# Fitting a nanobody to a PilZ domain

How can a binder cover nonpolar surface while satisfying the charges scattered around it? This site on a PilZ domain-containing protein from Litorivivens poses that problem: its strands and loops place aliphatic residues and glycines beside both acidic and basic side chains. The structures and binding effects described here are inferred by computation, and none is measured.

Target sequence: MVDSPDGAQRRRHFRLPYPTSDQPVLEAGDVQHRVIEIAEGGIRVILKPSTQLQLDEEISGVIQFRGEHAENVSGHVLRIDIQHVVVQLDKGISQQRVMQEQAYLRKKYPNFLRNPRT

Starting nanobody (VHH): QVQLQESGGGTVQPGGSLKLSCSAAPEISSSLIFMGWFRQAPGQEREFVAGIFLAIGRTYYADSVKGRFTISRDNAMNAVYLQMNSVKAEDTAVYYCAATTDEWVLPPADYFDYWGQGTQVTVSS

Structure prediction before any mutation:
């Protein structure tokens, strides 16, 4: 990693994966996508067999988190993998929501979110 | 070792044009997601100017440069260009190229893995 010229920038966005048993749902129109990973600026979702997403396609909708917490998101398809789609968000997920989801997952699944770096 | 290299800076008269270039070293170019330009005038905070998602070509601009500046990328997706038209005195700054491999970057972008050394642009009559 190379330091910025003024030395002041945010750290790389934290990514929060979800275990299969507890994935939130993105509701985009009448289509639902399971969300397997979130960050402030992006999400990774599972493609439904009946729905085709295209590169650069705009997506907007509501992610339903546990406890009636919902966030409006909008963005576009940045990458399509075999079974996953990465959506780069223009209107993202709040830092507070990501932190609350992390705290929930750490409590409920203590071995799932092992720190990959220390 | 230099990972991003800017070129094209110099002196230009108000209302004139200048084109900046930034190339990424081969060892990082295939992993880059988003590249852009920042600028910093003396005594000012660094500010975002323009950026582009390399794979899809989607662009973002600061309000202060919309309609005057255009960011573009080469076909190999290892370089970006900033075409500066109708330049003004307030465009005088050091311009920095920046790039990230973070697919979760949230434009106008607040995190970059790589930064160039900067190139001076001076708008003077």
């Amino acid at each position: 990693m190379v330091d910025s010229p003024d030395g002041a920038q945010r750290r790389r966005h934290f990514r929060l994966p979800y275990p299969t048993s507890d994935q939130p749902v993105l509701e985009a129109g009448d289509v639902q996508h399971r969300v397997i990973e979130i960050a402030e600026g992006g999400i990774r979702v599972i493609l439904k067999p009946s729905t085709q997403l295209q590169l650069d396609e705009e997506i907007s909708g509501v992610i339903q988190f546990r406890g009636e917490h919902a966030e409006n998101v909008s963005g576009h398809v940045l990458r399509i993998d075999i079974q996953h789609v990465v959506v780069q968000l223009d209107k993202g997920i709040s830092q507070q929501r990501v932190m609350q989801e992390q705290a929930y997952l750490r409590k409920k699944y203590p071995n799932f979110l092992r720190n990959p770096r220390t | 070792q230099v990972q991003l290299q800017e070129s094209g800076g110099g002196t230009v008269q108000p209302g004139g044009s200048l084109k900046l270039s930034c190339s990424a070293a081969p060892e990082i170019s295939s992993s880059l997601i988003f590249m852009g330009w920042f600028r910093q005038a003396p005594g000012q905070e660094r500010e975002f100017v323009a950026g582009i998602f390399l794979a899809i070509g989607r662009t973002y601009y600061a309000d202060s440069v919309k309609g005057r500046f255009t960011i573009s990328r080469d076909n190999a997706m290892n370089a970006v260009y900033l075409q500066m038209n109708s330049v003004k005195a307030e465009d005088t700054a050091v311009y920095y190229c920046a790039a990230t491999t973070d697919e979760w970057v949230l434009p106008p972008a607040d995190y970059f893995d790589y930064w160039g050394q900067g190139t001076q642009v001076t708008v003077s009559s």

Numbering runs sequentially along each chain rather than following an antibody scheme, and residues belong to the nanobody unless marked as the target's. Initially, the CDR2 binding loop lies against strands bearing target Asp56, His76 and Leu78, while CDR3 reaches from the target's N-terminal segment to its Gly42 and Val86. Each variant is compared with the parent sequence, the best design so far.

## The CDR3 loop and its neighbours

The first variant changes tryptophan 104 to phenylalanine and valine 105 to leucine. Trp104 rests on target Arg15, Ala39, Gly42, Ile43, Arg44 and Val86, while the Val105 backbone hydrogen-bonds to target Gln88. The pair is predicted to improve binding and is carried forward. Phe104 covers much the same patch, trading target Arg44 for Glu37 and Ile38, and Leu105 only grazes the target. The smaller ring may fit better, though neither substitution is tested alone.

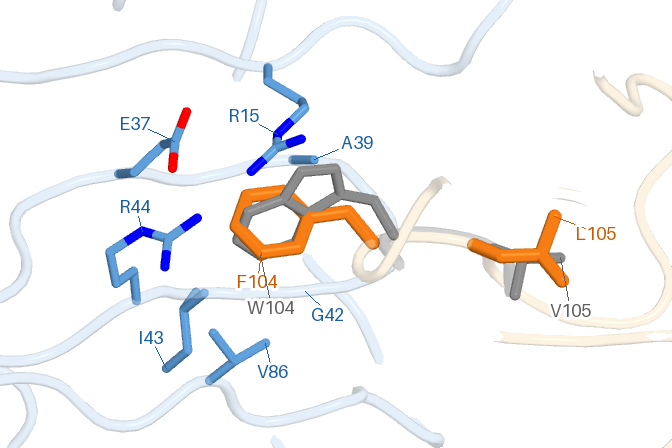
Tryptophan 104 to phenylalanine and valine 105 to leucine near target Arg15, Gly42 and Val86, with old side chains gray, new ones orange and target residues blue. Dashes in these pictures mark polar contacts in a single prediction; only those that persist from model to model count as bonds in the text.

Next come isoleucine 56 to histidine and glutamate 103 to tyrosine. Ile56 touches target Asp56 and Leu78; Glu103 forms salt bridges with target Arg44 and Arg79 and lies against target Val86. Predicted affinity decreases sharply, and the parent sequence stays. No reliable binding pose emerges, perhaps because neutral tyrosine cannot balance the arginines' charge.

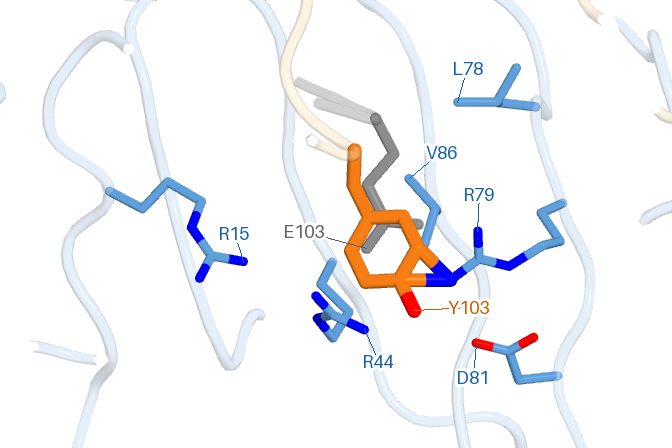
Glutamate 103 to tyrosine, near target Arg44, Arg79 and Val86.

Isoleucine 33 to leucine and leucine 105 to phenylalanine alter light contacts: Ile33 brushes target Leu78, and Leu105 brushes target His13, Gly41 and Gln88. The variant greatly underperforms in silico and is dropped. Its placement is uncertain. A rigid ring may crowd the loop, although the altered branching at 33 could also matter.

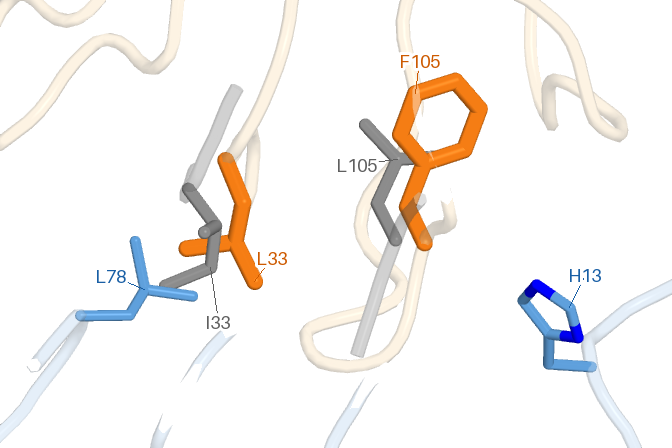
Leucine 105 to phenylalanine and isoleucine 33 to leucine, with target His13 and Leu78.

## The target's Glu40 loop and the flanking contacts

Leucine 106 to methionine changes a single residue that lies against target Gly41. It is predicted to stabilize the complex and enters the parent sequence. Met106 keeps that contact, while Tyr60 loses hydrogen bonds to target Gln88 and Asp90. A flexible, unbranched chain may settle more easily over glycine, but the contacts do not explain the gain.

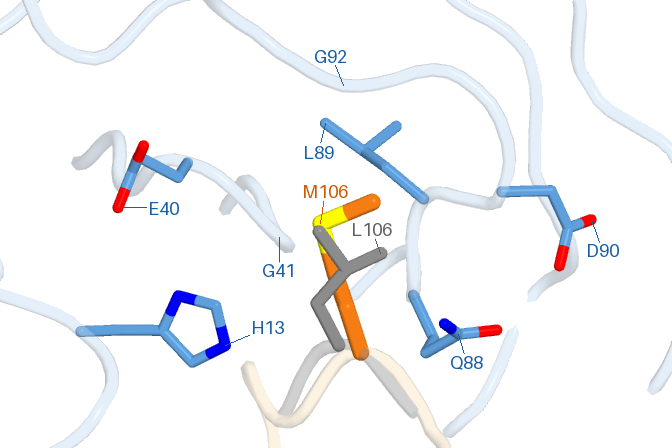
Leucine 106 to methionine, beside target Glu40 and Gly41.

Arginine 58 to lysine is then paired with methionine 106 to arginine. Arg58 forms a salt bridge with target Asp56 and a hydrogen bond with target His76; Met106 covers target Gly41. The result is a predicted loss, and neither is kept. Lys58 still reaches target His76 but pairs with target Asp90 instead. Arg106 adds a hydrogen bond to that aspartate's backbone, while Leu105 loses a backbone hydrogen bond to target Gln88. The new polar contacts apparently fail to repay those surrendered.

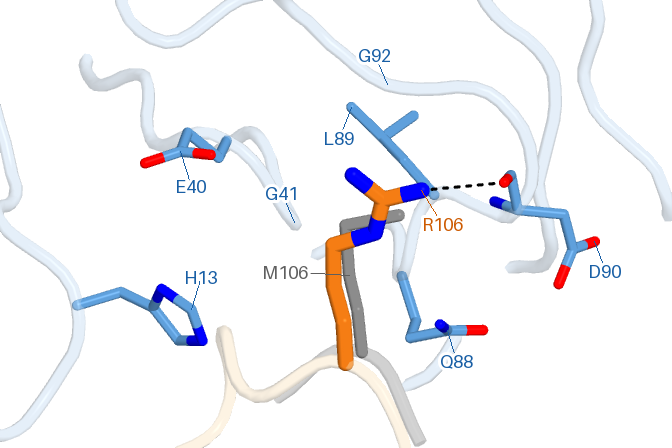
Methionine 106 to arginine, near target Gly41, Gln88 and Asp90.

Aspartate 102 to valine and glutamate 103 to tyrosine replace adjacent acids, the former paired with target Arg15 and the latter with target Arg44 and Arg79. Together they are predicted to impair binding severely and are discarded. The nanobody finds no convincing pose, which suggests that these arginines need acidic partners.

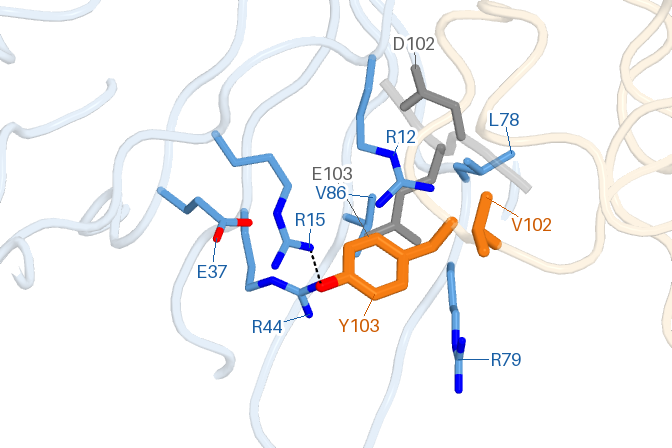
Aspartate 102 to valine and glutamate 103 to tyrosine, among target Arg15, Arg44 and Arg79.

Another variant combines isoleucine 33 to valine with proline 108 to arginine. Ile33 skims target Leu78, and Pro108 has no steady partner. Predicted affinity increases, making this the parent sequence. Val33 remains a light contact, whereas Arg108 forms a salt bridge with target Glu40. The pose shifts: Arg58 gains a hydrogen bond to the backbone of target Asp56, Tyr60 bonds to target His76 and Asp90, and Glu103 releases target Arg44. The new charge pair plausibly helps, but cannot be separated from these other changes.

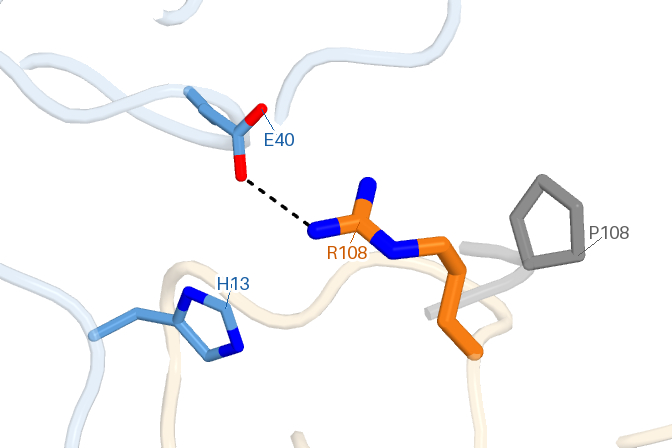
Proline 108 to arginine near target His13 and Glu40, with the old binder laid onto the new pose.

Serine 29 to alanine, phenylalanine 34 to alanine and alanine 109 to proline all affect residues without persistent target contacts. This variant underperforms in silico and is set aside. The replacements make no steady contacts either, so the cause may be internal, such as lost aromatic packing or a constrained CDR3 backbone.

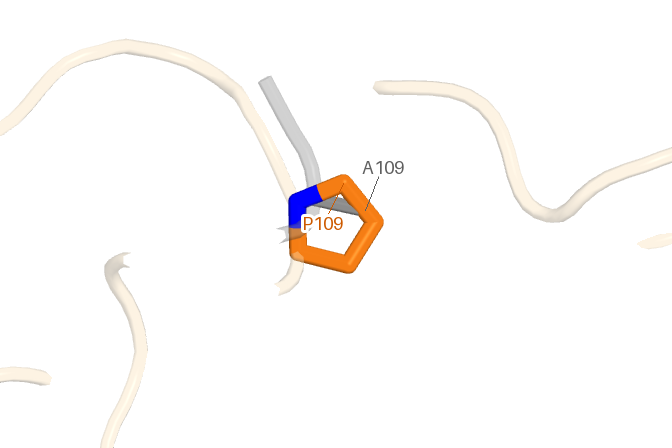
Alanine 109 to proline, with no target residue close enough to draw.

## The patch at target Gly42 and the adjoining strands

Phenylalanine 104 to glycine accompanies arginine 108 to glycine. Phe104 covers target Arg15, Glu37, Ala39, Gly42, Ile43 and Val86, and Arg108 pairs with target Glu40. A large predicted loss leaves the parent sequence unchanged. No dependable pose remains, probably because the glycines remove both packing and charge while loosening the loop.

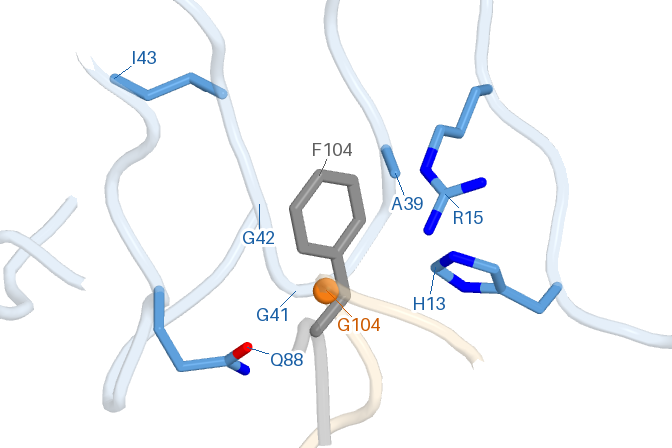
Phenylalanine 104 to glycine, near target Arg15, Ala39 and Ile43.

Arginine 58 to alanine is combined with phenylalanine 104 to tryptophan. Arg58 now bridges to target Asp56 and Glu58 and leans on target His76; Phe104 occupies the patch around target Gly42. The combination is predicted to destabilize the complex greatly and is rejected. With no trustworthy pose, lost salt bridges and the bulkier ring are both possible causes.

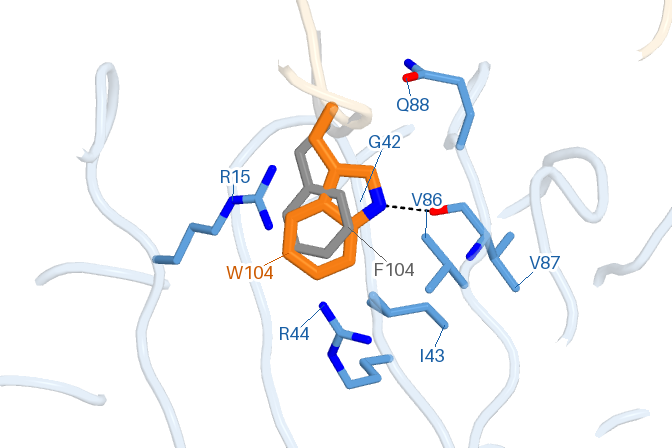
Phenylalanine 104 to tryptophan, near target Arg15, Gly42 and Arg44.

Phenylalanine 104 to tryptophan appears again on the same patch, now with aspartate 110 to glutamate. Asp110 hydrogen-bonds to target His13. Predicted affinity decreases steeply, so the parent sequence stands. Trp104 reaches further, adding target His13, Gly41, Arg44 and the backbone of target Val87. However, Glu110 only grazes target Arg12, and Ile56 leaves target Asp56. The larger ring may win its contacts at the expense of the surrounding fit, or the lost Asp110 bond may matter.

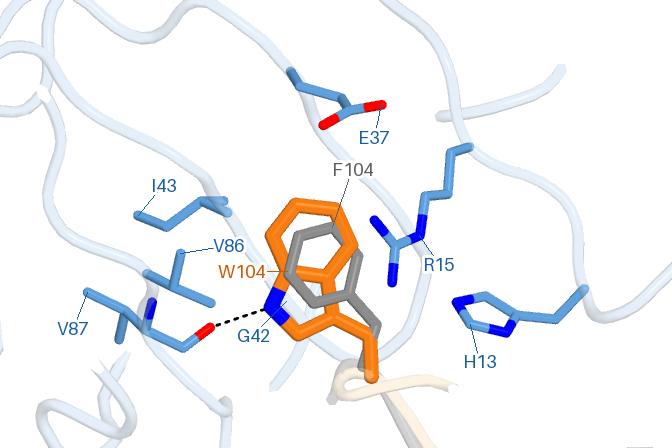
Phenylalanine 104 to tryptophan, with target His13, Arg15 and Val87.

The next pair is arginine 58 to tyrosine and glutamate 103 to aspartate. Arg58 engages target Asp56, Glu58 and His76, while Glu103 lies along target Leu78 and Val86 and pairs with target Arg79. The variant underperforms by a wide margin in silico and is abandoned. Its pose is unresolved. Tyrosine lacks the positive charge, and aspartate, though still acidic, may be too short to replace glutamate.

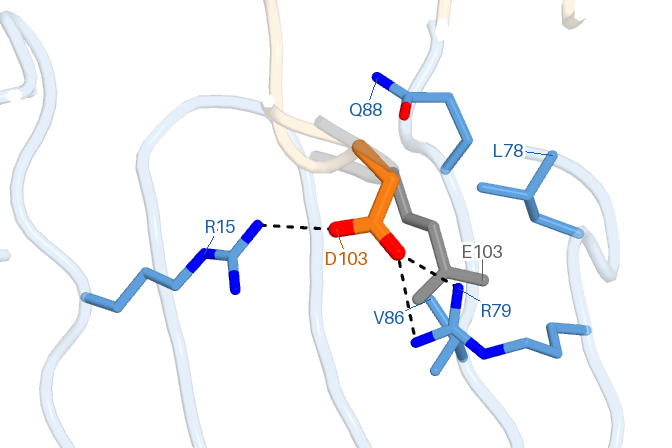
Glutamate 103 to aspartate, beside target Leu78, Arg79 and Val86.

Phenylalanine 53 to glutamate, phenylalanine 104 to aspartate and methionine 106 to glutamate arrive together. Phe53 contacts target His76, Leu78 and Gln88, Phe104 fills its patch, and Met106 meets target Glu40 and Gly41. The predicted loss is large, and none is retained. No clear pose forms. Carboxylates are costly to strip of water, and here they may also be repelled by target Glu37 and Glu40.

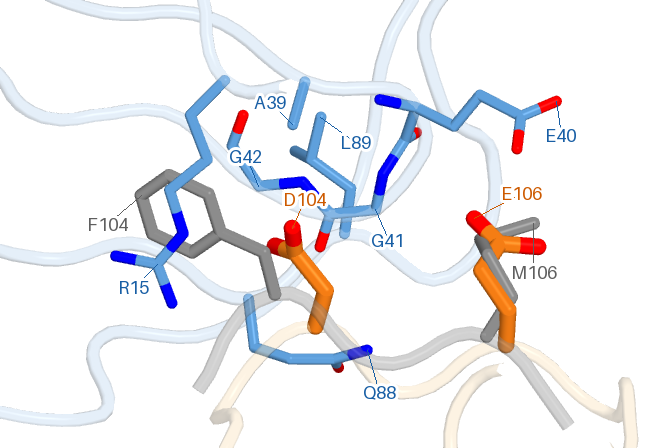
Phenylalanine 104 to aspartate and methionine 106 to glutamate near target Arg15, Glu40 and Gly42, with the variant laid onto the earlier pose.

## CDR2 and the flanks of CDR3

Arginine 58 to threonine alters the partner of target Asp56, Glu58 and His76, while aspartate 113 to tyrosine alters a residue now without steady contact. They are predicted to impair binding markedly and are not adopted. Thr58 hydrogen-bonds to target Asp56, Ile56 loses contact with that residue, and Tyr113 skims the target's N-terminal segment. A short, neutral side chain is probably a poor substitute for arginine's salt bridges.

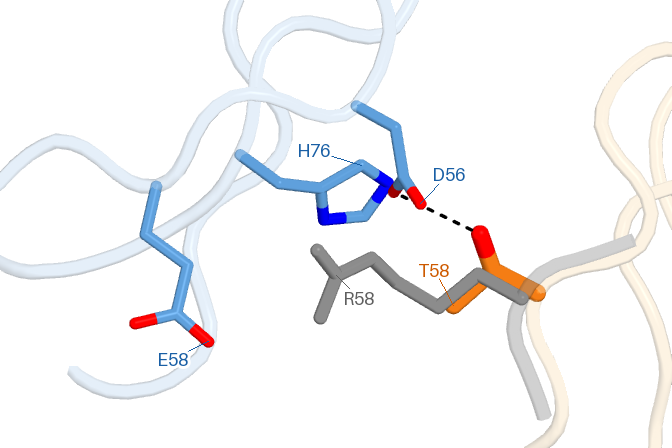
Arginine 58 to threonine, with target Asp56, Glu58 and His76.

Another combination is phenylalanine 53 to tyrosine, threonine 101 to glutamate and phenylalanine 104 to methionine. Phe53 touches target His76, Leu78 and Gln88, Thr101 has no stable partner, and Phe104 spans its patch. Predicted affinity decreases greatly, and the parent sequence remains. Tyr53 loses target His76, Met104 misses target Glu37 and Val86, and Ile56 and Tyr60 also lose packing. Methionine may cover the patch less fully than a flat ring does.

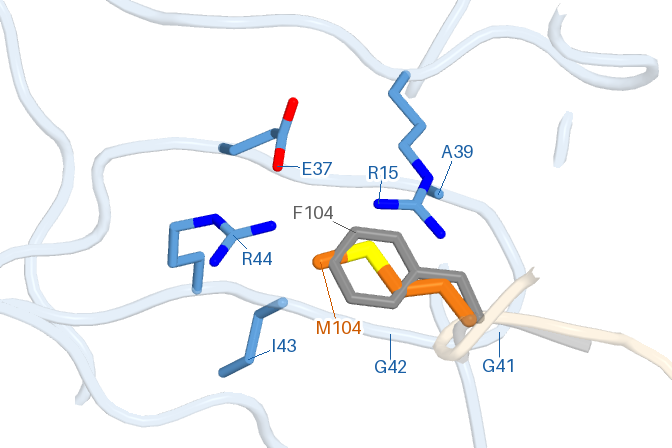
Phenylalanine 104 to methionine, near target Arg15, Glu37 and Gly42.

Threonine 101 to tyrosine, glutamate 103 to isoleucine and methionine 106 to histidine follow. Thr101 lacks a steady contact, Glu103 pairs with target Arg79, and Met106 rests on target Glu40 and Gly41. The set is predicted to destabilize the complex strongly and is dropped. As with every other variant replacing Glu103, no reliable pose appears, which implicates that position without isolating it.

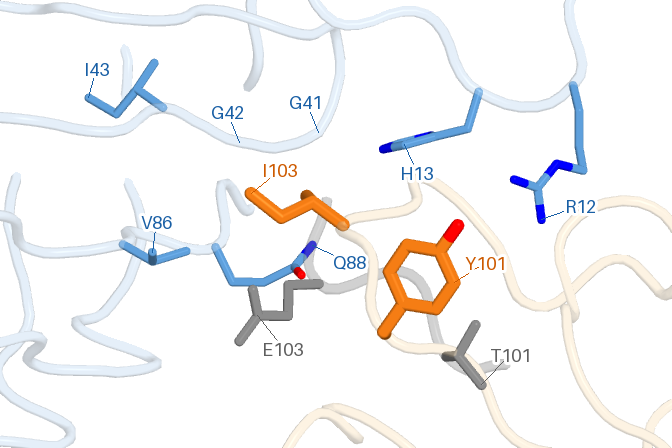
Glutamate 103 to isoleucine and threonine 101 to tyrosine, with target Arg12, His13 and Val86.

Serine 30 to phenylalanine, tyrosine 60 to asparagine and proline 107 to leucine are made together. Only Tyr60 has steady contacts, packing against and hydrogen-bonding to target His76 and Asp90. The variant outperforms the parent sequence in silico and replaces it. Asn60 merely brushes target Asp90, Phe30 and Leu107 find no lasting partner, and Leu105 gains packing against target Gln88. The contacts do not readily explain the gain, though removing proline might let CDR3 relax.

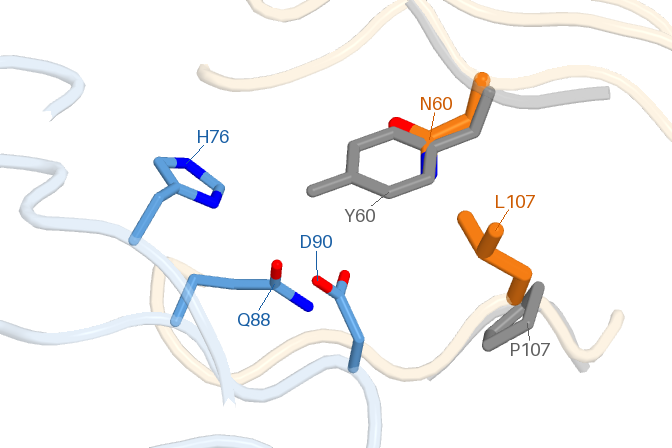
Tyrosine 60 to asparagine and proline 107 to leucine, with target His76, Gln88 and Asp90.

## The interface as a whole

This last variant is the best overall, with a confidently modelled interface and a large predicted gain over the start.

Final sequence: QVQLQESGGGTVQPGGSLKLSCSAAPEISFSLVFMGWFRQAPGQEREFVAGIFLAIGRTNYADSVKGRFTISRDNAMNAVYLQMNSVKAEDTAVYYCAATTDEFLMLRADYFDYWGQGTQVTVSS

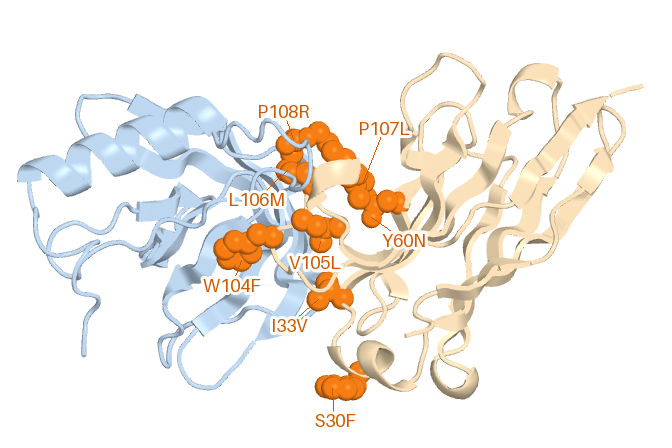
The final complex, with the target pale blue, the nanobody pale orange and side chains that differ from the start as orange spheres.

The predictions favor nonpolar packing bordered by complementary charges. Phenylalanine suits position 104, over target Ala39, Gly42, Ile43 and Val86, and position 53, against target His76 and Leu78. Leu105 offers packing and a backbone hydrogen bond to target Gln88, and flexible Met106 covers target Glu40 and Gly41. Around them, the models favor arginine at 58 for target Asp56 and Glu58, aspartate at 102 for target Arg15, glutamate at 103 for target Arg79, and arginine at 108 for target Glu40.

They disfavor replacing Arg58 or Glu103, even with like charges, enlarging or removing the ring at 104, and putting acids at the nonpolar positions. Because only leucine 106 to methionine is tested alone, the other preferences are inferences from combined substitutions.